# Mutating a minibinder against a CENP-V/GFA domain-containing protein

Target, a eukaryotic CENP-V/GFA domain-containing protein: MEGLVTHKGGCHCGRVRWEVDAPASVVVLECNCSNCAMRRSTSFIVPEARFRLQPGSEEWLSLYTFGTHQAKHLFCKVCGICSYYKPRSIPDGVSVTVHCVDPGTLRDVQVKCFDGKNWEASLAASDISKLSKEEN

Starting minibinder, 85 residues: GNYFGNERVRRYYMPRNFYEEAEDEDYDPDDYIDVYVERKSKNKYFAAARQRGKDYDLEAEIEANSKIDAIYMAIQYLLLLIAHQ

The two are predicted to dock like this:
């Protein structure tokens, strides 16, 4: 696949391992919502079809949901690392924690900082990001 | 605001593989991501992206080493914003 690289990664203890196909240069959001801030979640999104959990890792995952219960956060039940999660609103997506990718395959990580508590105001304050409702 | 009527727009179909450009026979056009990029200078691109059926368009400056990287970064950024809505 043009422009895609296989990245390997997982939790700290190695019980949860996966591969993802993604560009070597990725964009991640640094979000300040309570869950993301507490676990320092910084992730990029891949299609679910490009995420491959290593067989046997499933039994080591613990599921956490909160609020609307749409996002599914998957932690290693031994070391506590959330190396990936299922994001809300993107049913065919997987969010991969960038810090959990093994060194050697990522070339560039572009970090976008975002106020997840007030995302519309953050978009409006961006130098070049805009809402599509300009027709009124 | 009129970027998505441009003939240089690329379309990506989320259920199949949103890093792979969509084919004409894909179903459910409301799942397409439209992407427009324009090189402004060395390593700087203007990018516009949208998913149909969502109220929000991405318009952003993207630093990238190539046009294809800028396209992928625009898709990533759009989807991250939708997921944190």

The site on the target includes strand residues Val27, Leu29 and Ile45, a loop around Ile90, and Trp119. The binder meets it with a helix, a loop and a strand. Every statement about binding rests on prediction: structures and outcomes alike are computed, not measured. Each variant mutates the parent sequence, the best binder so far.

## Tyr77Leu

Q: What does Tyr77Leu do in the binder's helix?

A: It is predicted to improve binding and is kept. Leucine retains target Val27 and trades Lys112 for Ile128, while binder Asp57 and Glu61 gain backbone hydrogen bonds to target Leu131 and Asp127. The smaller side chain may let these segments pair.

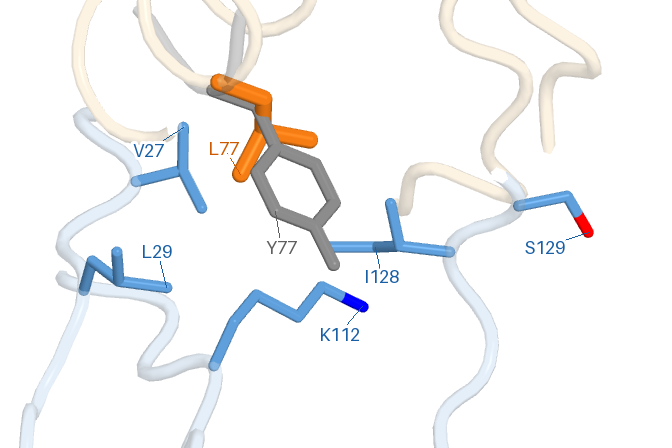
Tyr77Leu, old side chain gray and new orange, with target Val27, Lys112 and Ile128 in blue. These views use one predicted model apiece and draw its polar contacts as dashes; some don't hold up in repeat predictions, and the text doesn't count them.

## Asp57His and Ala83Ile

Q: How do Asp57His in the strand and Ala83Ile in the helix fare?

A: Together they are expected to enhance affinity, and both carry forward. Ile83 rests against target Ile45, Pro87 and Ile90, which alanine scarcely reaches, plausibly filling a hydrophobic gap. Position 57 loses its salt bridge to target Lys133 but hydrogen-bonds to Glu134.

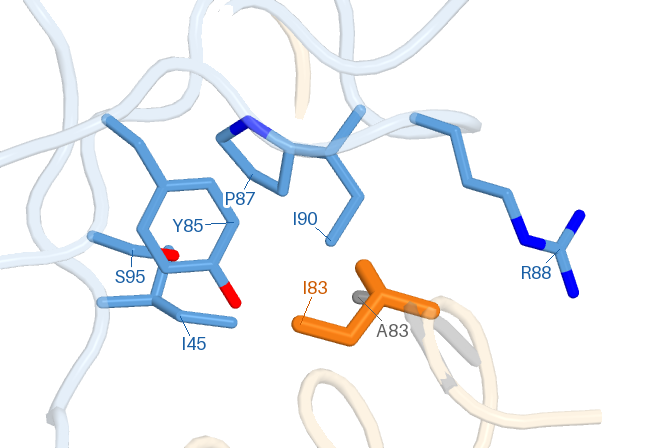
Ala83Ile beside target Ile45, Pro87, Arg88 and Ile90.

## Phe18Arg and Leu80Arg

Q: What follows from Phe18Arg in the loop and Leu80Arg in the helix?

A: The pair is predicted to impair binding severely and is dropped. No reliable bound arrangement emerges. Both original residues cover nonpolar surface around target Ile45, where burying a charge is probably costly.

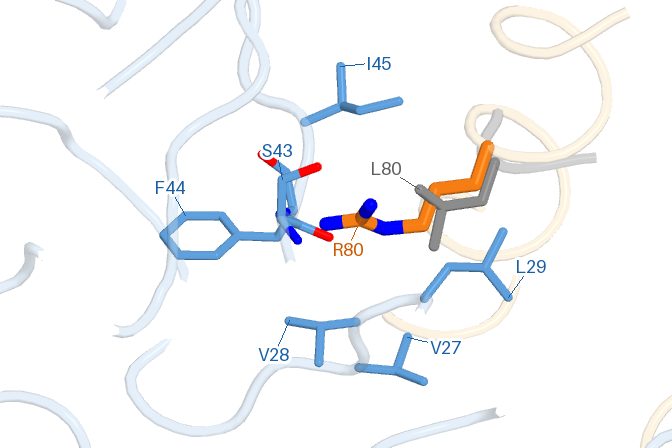
Leu80Arg, overlaid on the parent's pose, near target Val28, Leu29 and Ile45.

## Tyr19Gln, Arg50Lys and Leu81Glu

Q: What about Tyr19Gln, Arg50Lys and Leu81Glu?

A: They are expected to reduce affinity sharply, so the parent sequence stays. In the parent, Tyr19 lies against target Leu4, Pro23 and Pro47, and Leu81 against target Trp119; binder Arg50 is peripheral. Polar replacements may undo this packing, though the variant cannot be placed confidently.

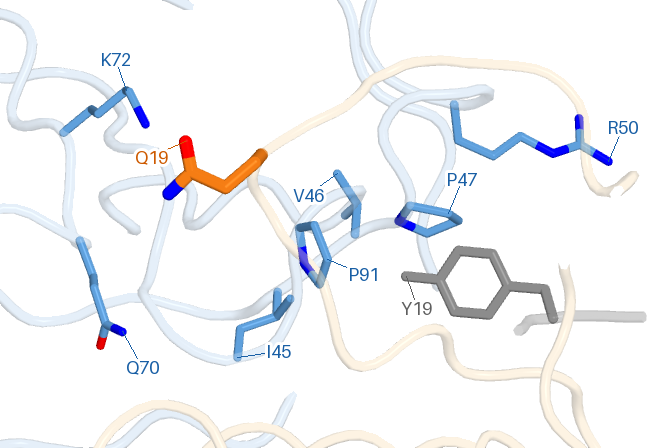
Tyr19Gln, overlaid on the parent's pose, near target Ile45, Val46 and Pro47.

## Arg16Asn, Glu20Lys and Leu77Asp

Q: How does the binder respond to Arg16Asn, Glu20Lys and Leu77Asp?

A: This variant is predicted to impair binding greatly and is discarded. Its placement is uncertain. Lys20 reverses a charge paired with target Arg50, and Asp77 brings charge to a position facing target Val27 and Ile128; either could hurt. Binder Arg16 has little contact to lose.

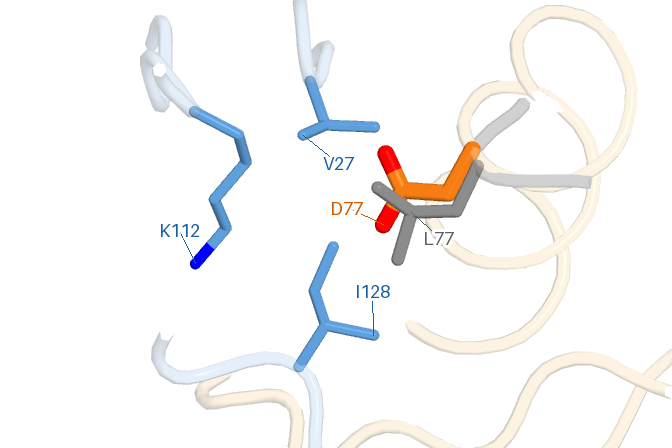
Leu77Asp, overlaid on the parent's pose, near target Val27, Lys112 and Ile128.

## Arg50Tyr, His57Arg and Leu58Trp

Q: What do the strand mutations Arg50Tyr, His57Arg and Leu58Trp do?

A: Predicted binding is essentially unchanged, and the parent sequence stands. The binder shifts: Tyr50 meets target Ile128, Trp58 moves to target Ala121, and position 57 loses its hydrogen bonds. Gains and losses seem to cancel.

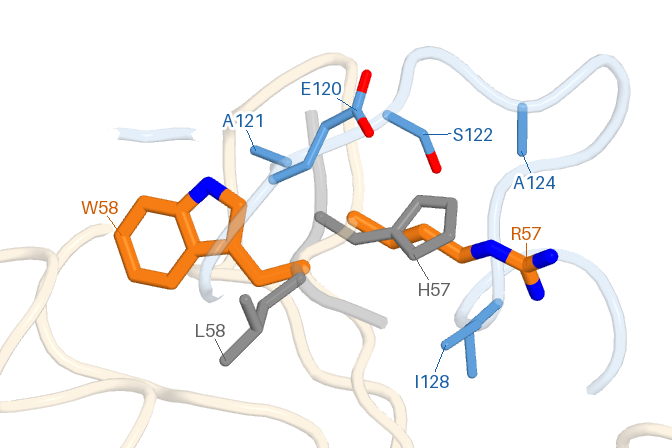
His57Arg and Leu58Trp near target Ala121, Ser122 and Ile128, with the parent overlaid on the new pose.

## Met73Leu

Q: What happens with Met73Leu in the helix?

A: This mutation alone is expected to reduce affinity greatly and is not kept. Methionine lies across target Ser25 and Val27, whereas leucine yields no dependable pose. A flexible, unbranched chain may fit where a branched one cannot.

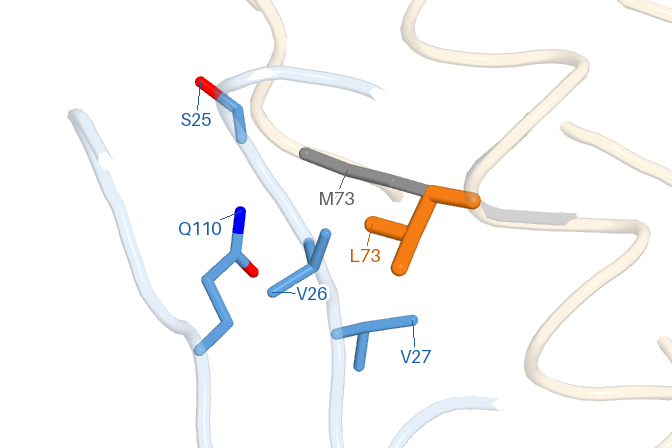
Met73Leu, overlaid on the parent's pose, near target Ser25 and Val27.

## Tyr19Leu and Tyr72Leu

Q: How do Tyr19Leu and Tyr72Leu compare with the parent sequence?

A: They are predicted to impair binding badly and are dropped. Both tyrosines contact target Leu4 and Pro23, and helix residue Tyr72 hydrogen-bonds to the backbone of target Glu2. Leucine offers neither ring nor hydroxyl, perhaps explaining why no convincing complex forms.

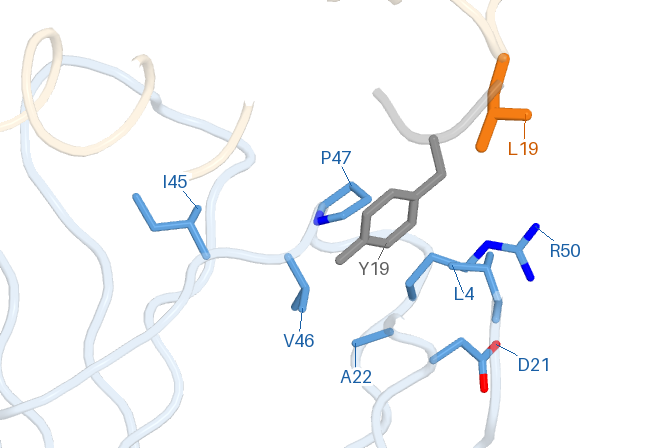
Tyr19Leu, overlaid on the parent's pose, near target Leu4, Ala22 and Pro47.

## Phe18Glu and Tyr56Asn

Q: What is the effect of Phe18Glu with Tyr56Asn?

A: The combination is expected to reduce affinity steeply and is set aside. In the parent, Phe18 covers target Ile45, Val46 and Pro47, and Tyr56 meets target Leu131. The variant's pose is unresolved, but smaller polar groups probably sacrifice that packing.

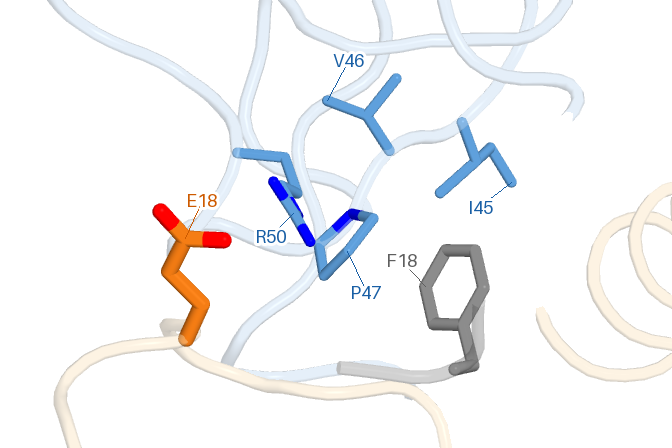
Phe18Glu, overlaid on the parent's pose, near target Ile45, Val46 and Pro47.

## Glu59Lys, Ile68Gln and Leu77Phe

Q: Where do Glu59Lys, Ile68Gln and Leu77Phe lead?

A: They are predicted to impair binding strongly, and none is retained. Position 59 loses backbone hydrogen bonds to target Ser129 and Lys130, possibly through repulsion between lysines. Phe77 keeps target Val27 but exchanges Ile128 for Lys112, while binder position 68 stays marginal.

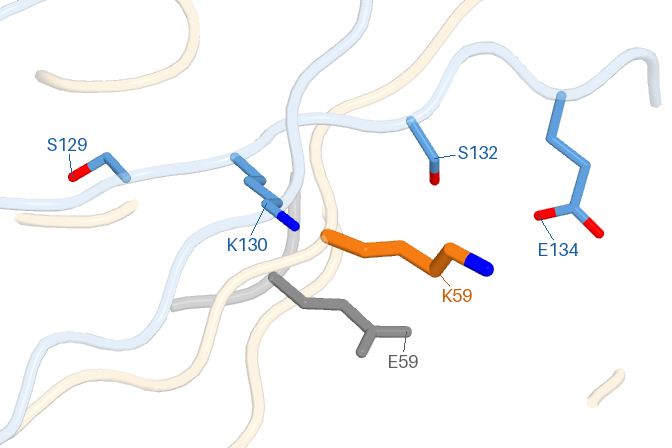
Glu59Lys beside target Ser129, Lys130 and Ser132.

## Asn17Asp and Leu58Ile

Q: What comes of Asn17Asp in the loop and Leu58Ile in the strand?

A: They are expected to enhance affinity and join the parent sequence. Unlike asparagine, Asp17 settles against target Pro47 and forms a salt bridge with target Arg50, displacing binder Glu20 as its partner. Ile58 gives up packing with target Ile128, while binder Asp55 gains a backbone hydrogen bond to target Lys133. Either mutation could be responsible.

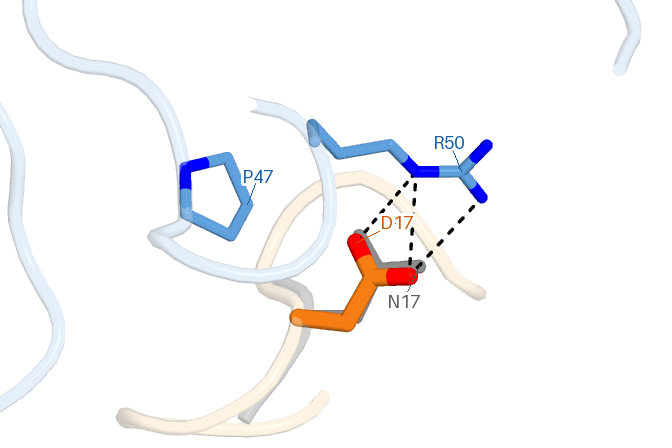
Asn17Asp beside target Pro47 and Arg50.

## Glu59Gln, Gln76Arg and Leu80Arg

Q: How do Glu59Gln, Gln76Arg and Leu80Arg fare?

A: The set is predicted to impair binding severely and is discarded. No trustworthy pose remains. In the parent, Glu59 pairs with target Ser129, Gln76 hydrogen-bonds to the backbone of target Ile45, and Leu80 contacts target Leu29 and Ile45. Arginines likely crowd this largely nonpolar surface.

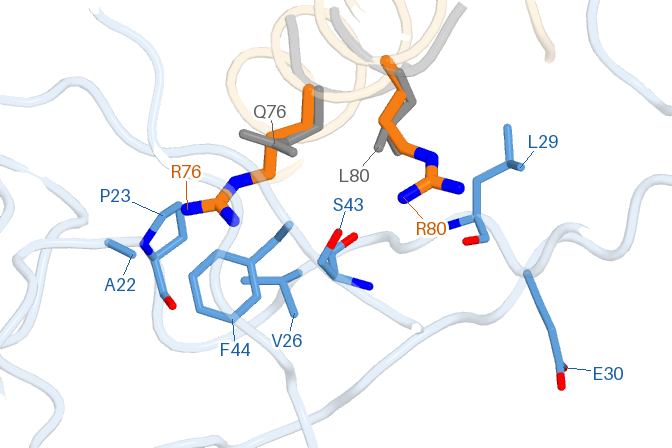
Gln76Arg and Leu80Arg, overlaid on the parent's pose, near target Val26, Leu29 and Phe44.

## Tyr19Phe, Leu77Tyr and Leu78Val

Q: What about Tyr19Phe, Leu77Tyr and Leu78Val?

A: This variant is predicted to improve binding and becomes the parent sequence. Phe19 keeps the ring's packing without the hydrogen bond to target Ile45, suggesting the hydroxyl is dispensable. Restored Tyr77 touches target Val27, Lys112 and now also Ile128, so its value may depend on context. Binder position 78 makes no lasting contact before or after.

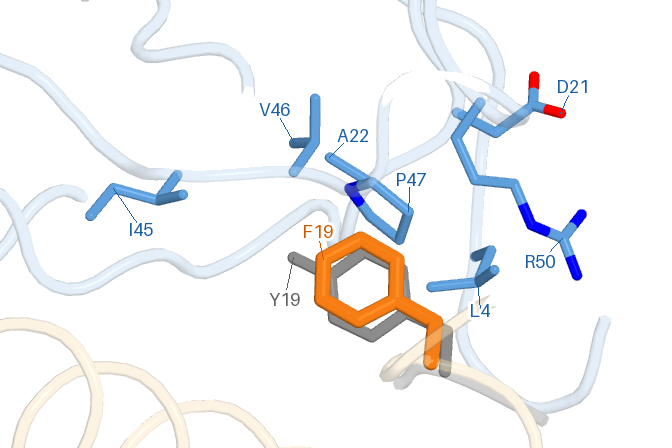
Tyr19Phe beside target Leu4, Ala22, Ile45 and Pro47.

## Glu20Arg, Asp69Phe and Leu80Ile

Q: What results from Glu20Arg, Asp69Phe and Leu80Ile?

A: They are expected to reduce affinity greatly and are left behind. Ile80 holds target Leu29 but loses Phe114 and Trp119, perhaps because it branches closer to the backbone. Phe69 gains packing with target Ser25, and binder Arg20 sits at the fringe. No mutation can be singled out.

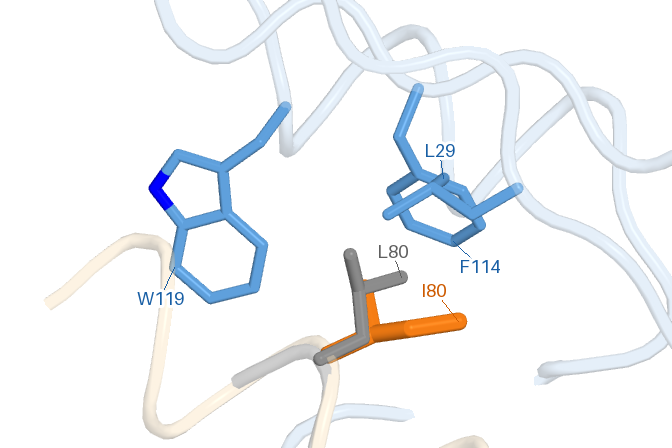
Leu80Ile beside target Leu29, Phe114 and Trp119.

## His57Trp, Ile58Gly and His84Tyr

Q: How does the binder take His57Trp, Ile58Gly and His84Tyr?

A: These are predicted to impair binding sharply, so the parent sequence remains. Backbone pairing at position 57 slides from target Leu131 to Ser132, and Tyr84 trades target Cys31 for Phe114. Glycine may loosen the strand, but the contacts do not clearly explain so large a loss.

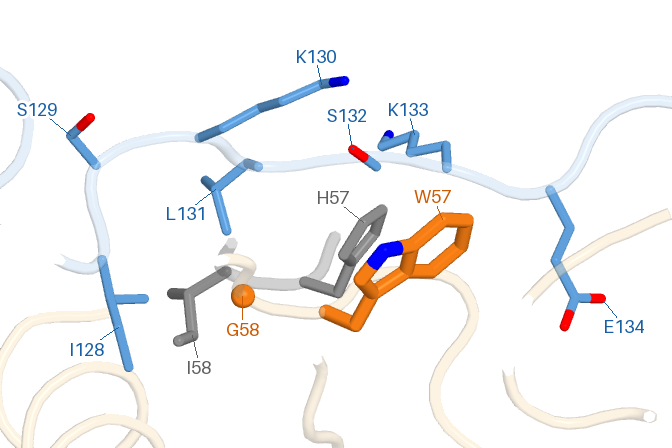
His57Trp and Ile58Gly along target Ile128 to Glu134.

## Phe18Tyr

Q: What does adding a hydroxyl through Phe18Tyr do?

A: It is expected to reduce affinity and is not adopted. The ring keeps its partners and adds a hydrogen bond to the backbone of target Val46, while binder Met14 loses target Pro91. That bond may not repay the cost of stripping water from the hydroxyl.

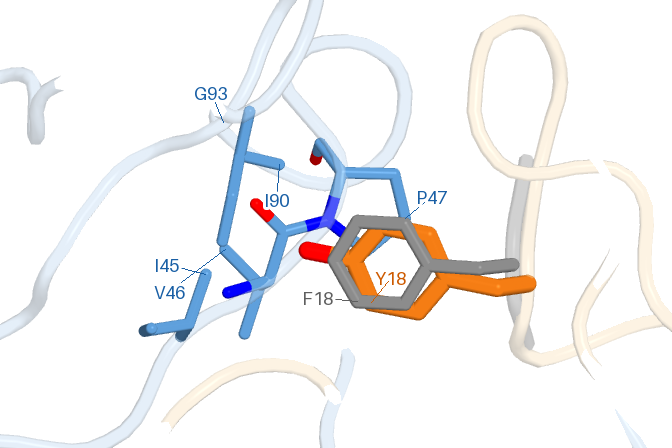
Phe18Tyr beside target Ile45, Val46 and Pro47.

## What this target wants

The best design carries Asn17Asp, Tyr19Phe, Asp57His, Leu58Ile, Leu78Val and Ala83Ile, with Tyr77 restored, and is predicted to bind far better than the start.

Final sequence: GNYFGNERVRRYYMPRDFFEEAEDEDYDPDDYIDVYVERKSKNKYFAAARQRGKDYHIEAEIEANSKIDAIYMAIQYVLLLIIHQ

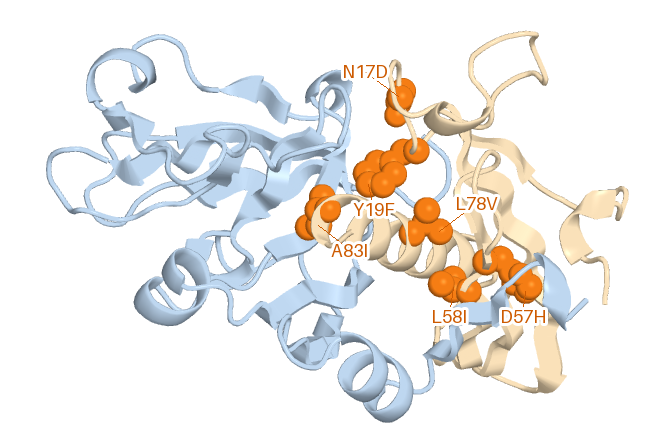
The final complex, target pale blue and binder pale orange, with side chains that differ from the start as orange spheres.

In the binder's loop, the predictions favor phenylalanines at 18 and 19 around target Val46 and Pro47, with Asp17 opposite target Arg50. Along the helix they favor Tyr72, Met73, Gln76, leucine or tyrosine at 77, Leu80 and Ile83, covering mostly nonpolar surface that includes target Pro23, Val27, Leu29, Ile45 and Ile90. They also favor backbone pairing between binder positions 55 to 59 and target Ser129 to Lys133.

Single mutations argue against leucine at binder position 73 and tyrosine at 18. With less certainty, because the mutations come in groups, the predictions favor keeping the rings at 19 and 72 and avoiding charge at 18, 76, 77 and 80, glycine at 58, lysine at 59 and isoleucine at 80.